Interviewer: The target is a MarR family transcriptional regulator from Actinomycetes: MVNRLCSPGGRRGMPTVSKGRAEARVPRHETTGADAGPLRLRSGVAPKLRLVAKESRAFFEEELGRSGVTFATWTVLATLKLEGPMIQRRLAQYLSIEGPTLTRHLETMERRGIVLRTRSGSDRRAVTVEVTPEGDAMYAQIESIALRSHERMLEGISDGEIEQLSRLLEKILANVTAE

The starting design is a 94-residue minibinder: PEEEAEELKDLLFRLAYGRLSDEERERIKERIKELLRRLKDSEEIREKHRYVLFFILFGPPDSEPFRRARRASSSPGGRVGSTYDVYKIYRKYR

Predicted structure:
């Protein structure tokens, strides 16, 4: 004779808990036993960060391009406004770009009258780069474009959300630059 | 005054990108406020301040001043700085 059975095990028979509300605030702690992909939410962060960085730079470059300004032009001008006149070789090192690449950009900028290159009489390899008055005017245009582009990028995002986002990005940066 | 303008630049980059303890961060903020108060009547210094803030907010993050700030301010246990803190200074002193 077999025993079957049974009894009523399901005491409270938990209906479907599907009330669905529950863990809404659930700060998930990997506690839910159901490790349905323990890295699923976390792995979405890195590719999203890379996409945002790429697309926001492309957006800024497009805005500059409407005024005939390349990304290289603005980085050179911003550096010279910050540091003052600078030896060309030092400028390339400062920006972490190849010397020949910078030379090509500077030749274009010099033809447009926005920088001036002056060779030292005492060290003929020392070429000093400085901003001209036309370059100053272009920098002011770029500054304006950057501010408007920034406002457009953040449209619909509250100040509280921006502050929280900044803190989250800072934490991520700290984790990946920790010694 | 030129030395103070360079100090101001260095402190702003450290505030934005250095790893700082809470105490270091507050000292840097107070020193920045002091420098801005002492230098606000100089057009050259006001322009330098504006250029520094613009570069921090929009500049290429792998350039030398960012690298220098991270090296110069690497306190154990500190938190990475905040470009938002620098932006708040910009809004107040523009």
């Amino acid at each position: 004779m077999v025993n079957r059975l049974c009894s009523p095990g399901g005491r409270r028979g938990m209906p479907t808990v599907s009330k669905g509300r529950a863990e809404a605030r659930v700060p998930r702690h990997e506690t839910t036993g159901a490790d349905a992909g323990p890295l699923r939410l976390r792995s979405g962060v890195a590719p999203k960060l890379r996409l945002v960085a790429k697309e926001s730079r492309a957006f800024f470059e497009e805005e500059l391009g409407r005024s005939g300004v390349t990304f290289a032009t603005w980085t050179v001008l911003a550096t010279l406004k910050l540091e003052g006149p600078m030896i060309q070789r030092r400028l390339a090192q400062y920006l972490s770009i190849e010397g020949p690449t910078l030379t090509r950009h500077l030749e274009t900028m010099e033809r447009r009258g926005i920088v001036l290159r002056t060779r030292s009489g005492s060290d003929r390899r020392a070429v000093t780069v400085e901003v001209t008055p036309e370059g100053d005017a272009m920098y002011a245009q770029i500054e304006s474009i950057a501010l408007r582009s920034h406002e457009r990028m953040l449209e619909g995002i509250s100040d509280g959300e921006i502050e929280q986002l900044s803190r989250l990005l800072e934490k991520i940066l700290a984790n990946v630059t920790a010694e | 005054p030129e030395e103070e303008a360079e100090e101001l630049k260095d402190l702003l980059f450290r505030l934005a990108y250095g790893r700082l303890s809470d105490e270091e961060r507050e000292r840097i903020k107070e020193r920045i406020k002091e420098l801005l108060r002492r230098l606000k009547d100089s057009e050259e210094i006001r322009e330098k301040h504006r250029y520094v803030l613009f570069f921090i907010l929009f500049g290429p993050p792998d350039s030398e001043p960012f690298r220098r700030a991270r090296r110069a301010s690497s306190s154990p246990g500190g938190r990475v700085g905040s470009t938002y803190d620098v932006y708040k200074i910009y809004r107040k002193y523009r």

Where do they meet?

Designer: Binder helix 3 lays Y51, F54, F55 and F58 across a largely hydrophobic target surface that includes W74, L82 and L147. Helix 4 meets target R90 and Y94, and helix 1 reaches target L82 and E83. All structures and outcomes here are predictions, unchecked by experiment.

Interviewer: If K48A and S82H go into the binder, is the complex more or less stable?

Designer: Less stable, as modelled, so the start remains the incumbent, our best so far. Alanine gives up a marginal contact with target L82, while histidine keeps serine's hydrogen bond to target E170. Binder E64 also loses its backbone hydrogen bond to target Y94, so the cost may be indirect.

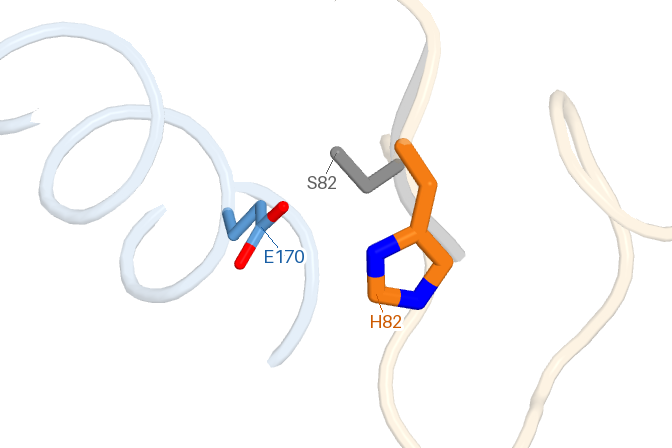
S82H beside target E170, with the old side chain gray, the new one orange and target residues blue. These views use one predicted model apiece and draw its polar contacts as dashes; a bond that most other predictions lack is treated as absent in the text.

Interviewer: Are D62F and P65M bad news for binding?

Designer: Yes, predicted binding suffers. Aspartate only grazes target S96, whereas phenylalanine rests against T75, Y94 and L95, and methionine adds target L82. But binder E64 and R67 lose hydrogen bonds, which may outweigh the extra packing.

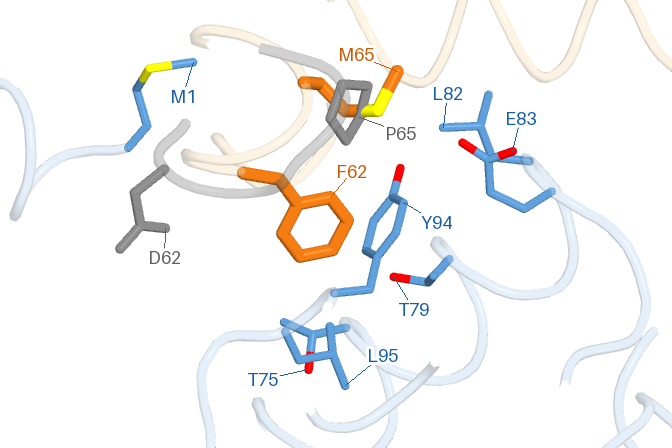
D62F and P65M with target T75, L82, Y94 and L95.

Interviewer: Do F13Y and S82A push affinity up or down?

Designer: Down, in the prediction. In helix 1, the more polar tyrosine keeps little of phenylalanine's contact with target L82. Alanine lacks the hydroxyl that bonds to target E170. Either loss could matter.

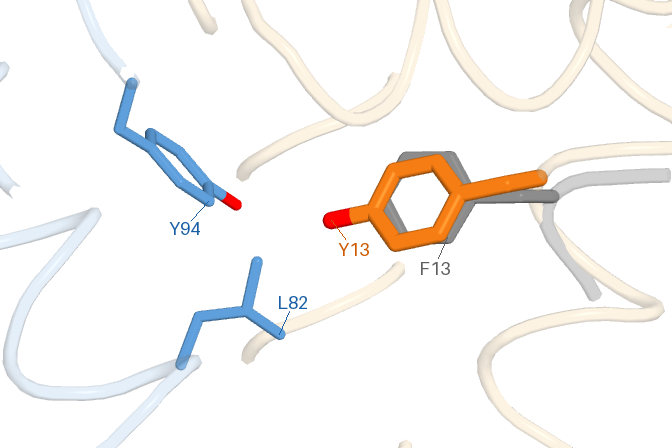
F13Y with target L82 and Y94.

Interviewer: Is the variant with Y17F and P61E going to bind worse?

Designer: No, it is predicted to bind better, and becomes the incumbent. Neither position holds a steady target contact, before or after. Elsewhere, binder Y51, F54 and F58 gain target L82, L147 and F60 respectively, while F54 leaves Y139. Helix 3 may be better seated.

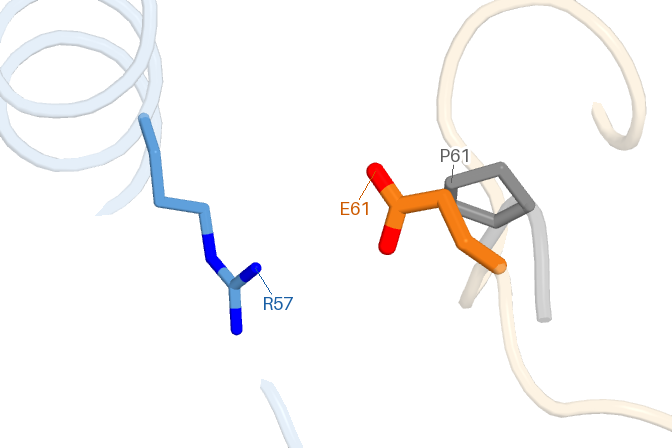
P61E with target R57.

Interviewer: With Y51R and E64A, is it a stronger or weaker binder than the incumbent?

Designer: A weaker one, as computed. Tyrosine lies against target K81, L82 and Y139. Arginine keeps only K81, bonding to its backbone but bringing positive charges together. Alanine removes the salt bridge to target R90. I can't separate their effects.

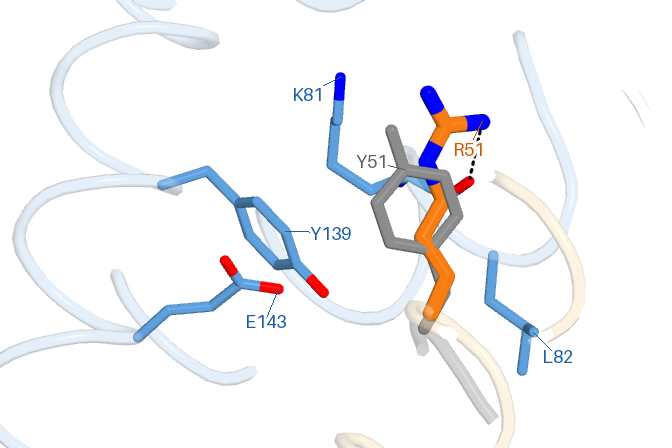
Y51R with target K81, L82, Y139 and E143.

Interviewer: Do R50K and R70Y cost us anything?

Designer: Yes, a great deal of predicted binding. Lysine keeps the salt bridge to target E143 but not arginine's packing against it, and binder F54 trades target L147 for Y139. Position 70 has no steady partner either way. The contacts hardly explain so large a drop.

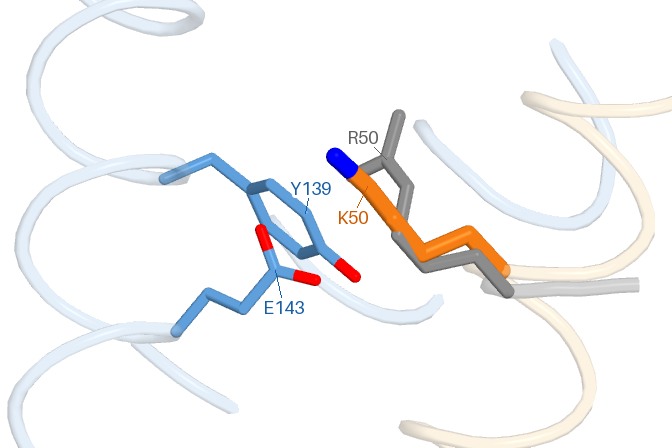
R50K with target Y139 and E143.

Interviewer: Would G59Y and P65L make the complex more or less stable?

Designer: Far less stable, by prediction. Glycine just brushes target W74, while tyrosine reaches T75 and L95. Leucine keeps proline's contact with target Y94. Glycine permits unusual backbone angles and proline restricts them, so replacing them may distort the turn into helix 4.

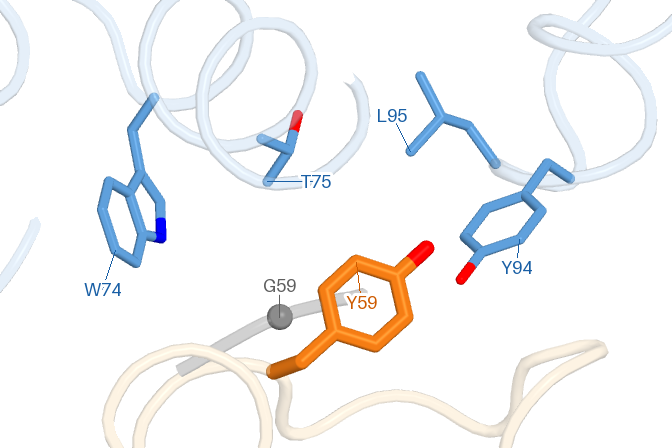
G59Y with target W74, T75, Y94 and L95.

Interviewer: Frankly, are E64S and R67G bad news?

Designer: Yes, predicted binding suffers badly, and the binder cannot be placed reliably. In the incumbent, E64 pairs with target R90, and R67 hydrogen-bonds to target Q93 and S96. Serine has no charge and glycine no side chain, so helix 4 plausibly loses its anchors.

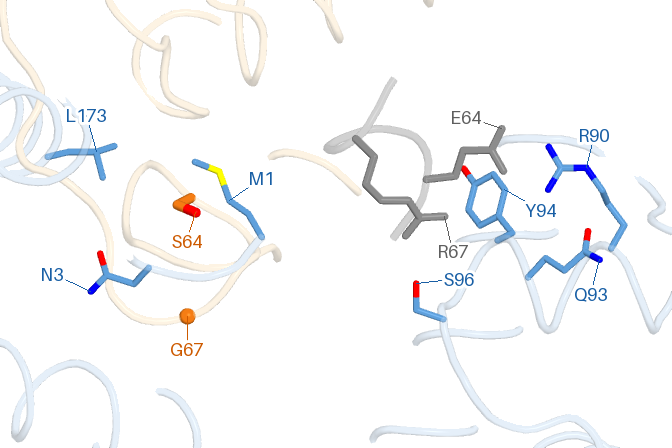
E64S and R67G laid onto the earlier design's pose, with target R90, Q93, Y94 and S96.

Interviewer: Which way do E64Q and R70Y push affinity?

Designer: Sharply down, as modelled. Glutamine keeps the backbone bond to target Y94 but loses the packing there and the R90 salt bridge. Tyrosine gains target L173. The charge at binder position 64 looks useful, though R70Y is shared with another large drop.

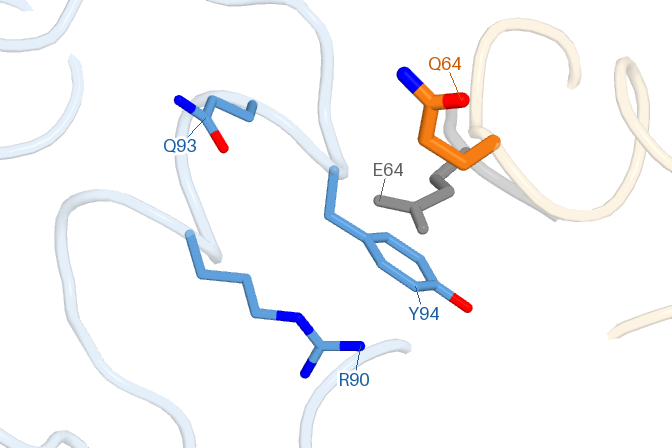
E64Q with target R90, Q93 and Y94.

Interviewer: Will the variant with Y51R and P65A bind worse?

Designer: Yes, far worse, in the prediction. Arginine again gives up target L82 and Y139 and sits by positive K81, while alanine scarcely reaches target Y94. The drop exceeds that of the earlier Y51R step, suggesting the proline matters.

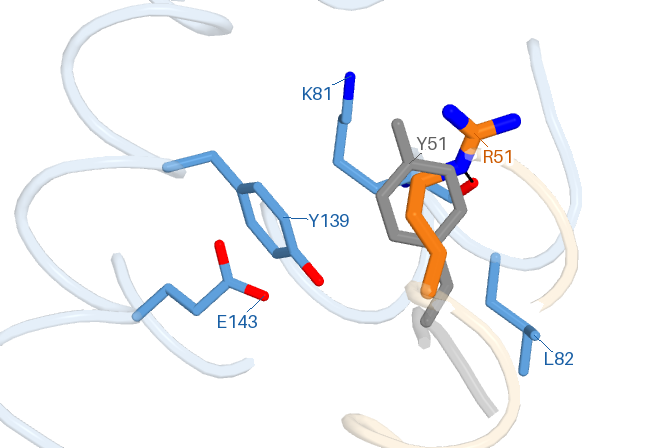
Y51R with target K81, L82, Y139 and E143.

Interviewer: Do V52S and L53F make a stronger binder or a weaker one?

Designer: A stronger one, as computed, and both are carried forward. In helix 3, serine gives up most of valine's contact with target L82, while phenylalanine just reaches target L147, where leucine has no steady contact. These contacts don't explain the gain.

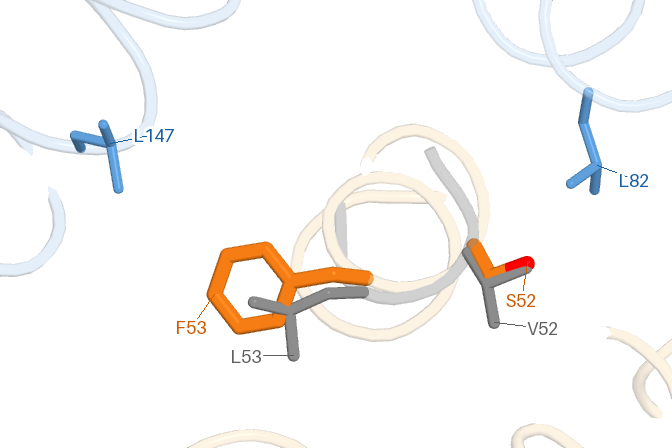
V52S and L53F with target L82 and L147.

Interviewer: Do K9N and F13I cost any binding?

Designer: Yes, the predicted loss is large, and the binder's placement becomes uncertain. The incumbent's K9 and F13 both lean on target L82, and K9 pairs with target E83. Short, neutral asparagine and branched isoleucine probably cannot reproduce that grip.

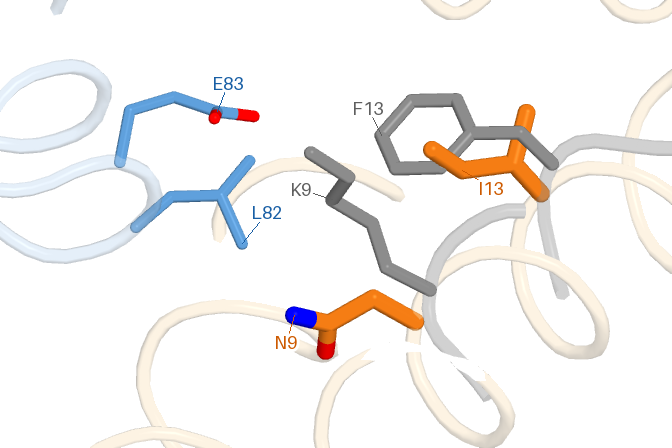
K9N and F13I with target L82 and E83.

Interviewer: With L39Y and F66V, is the complex more or less stable?

Designer: More stable, by prediction, so both join the incumbent. These positions, in helices 2 and 4, have no steady target contact in either form. Binder F54 gains target W74 and binder V80 gains E170, while some other contacts go, so the benefit is presumably indirect.

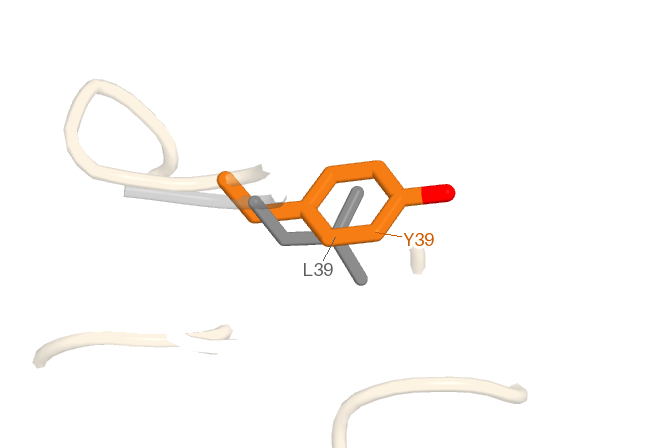
L39Y, with no target residue close enough to draw.

Interviewer: Are F54K and P65F bad news for binding?

Designer: Yes, modelled binding suffers greatly. Lysine abandons target W74 and L147 for a salt bridge with E143, which binder R50 loses. The new phenylalanine spreads from target Y94 onto T79, L82 and E83, and the binder shifts. Charge at a hydrophobic patch or bulk replacing proline could each be responsible.

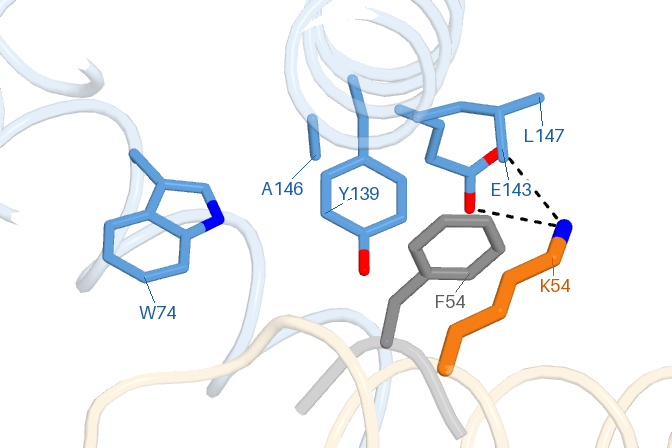
F54K with target W74, E143 and L147.

Interviewer: Do Y51R and F54V move affinity up or down?

Designer: Neither direction, the prediction suggests, so the incumbent stays. Arginine loses target L82 but keeps Y139 this time and bonds to the K81 backbone. Valine leaves target E143 but still covers W74 and L147. A smaller hydrophobic residue seems sufficient in this pairing, and Y51R's effect appears to depend on its company.

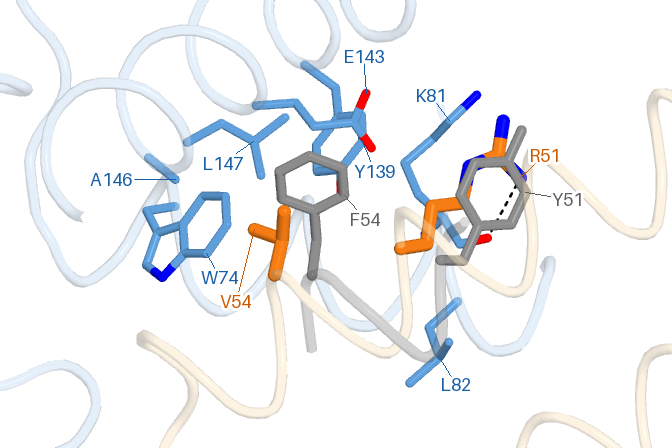
Y51R and F54V with target W74, K81, L82, Y139 and L147.

Interviewer: Which design ranks best overall?

Designer: The one carrying Y17F, L39Y, V52S, L53F, P61E and F66V. It is predicted to bind far better than the start, with a confidently modelled interface: PEEEAEELKDLLFRLAFGRLSDEERERIKERIKELLRRYKDSEEIREKHRYSFFFILFGPEDSEPVRRARRASSSPGGRVGSTYDVYKIYRKYR

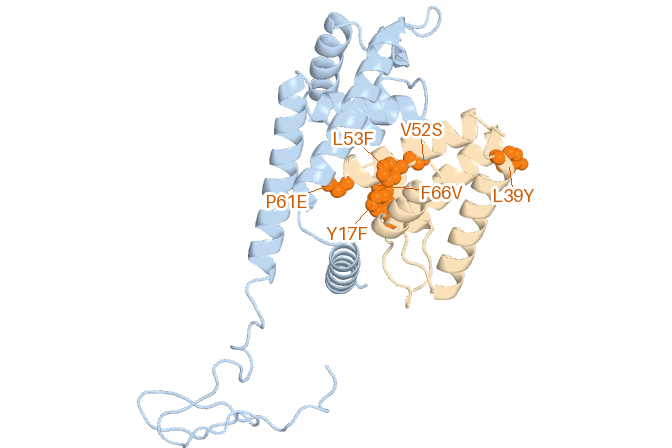
The final complex, with the target pale blue, the binder pale orange and side chains that differ from the start as orange spheres.

Interviewer: What does this target want from a binder?

Designer: The predictions favor a hydrophobic face on helix 3: binder Y51 and F55 around target L82, a nonpolar residue at 54 against W74 and L147, and F58 against W74 and H150. Binder F13 adds to the cover on L82, and P65 sits against target Y94.

Around that, they favor complementary charges, with binder K9, R50 and E64 facing target E83, E143 and R90, plus hydrogen bonds from binder R67 to target S96 and binder S82 to target E170.

They disfavor variants that neutralize binder E64, replace P65, put lysine at 54 or add aromatic bulk at 59 or 62, even when new contacts appear. The favored changes lie at the edge of the interface or away from it. Since all the changes come in pairs, each single-position preference remains an inference.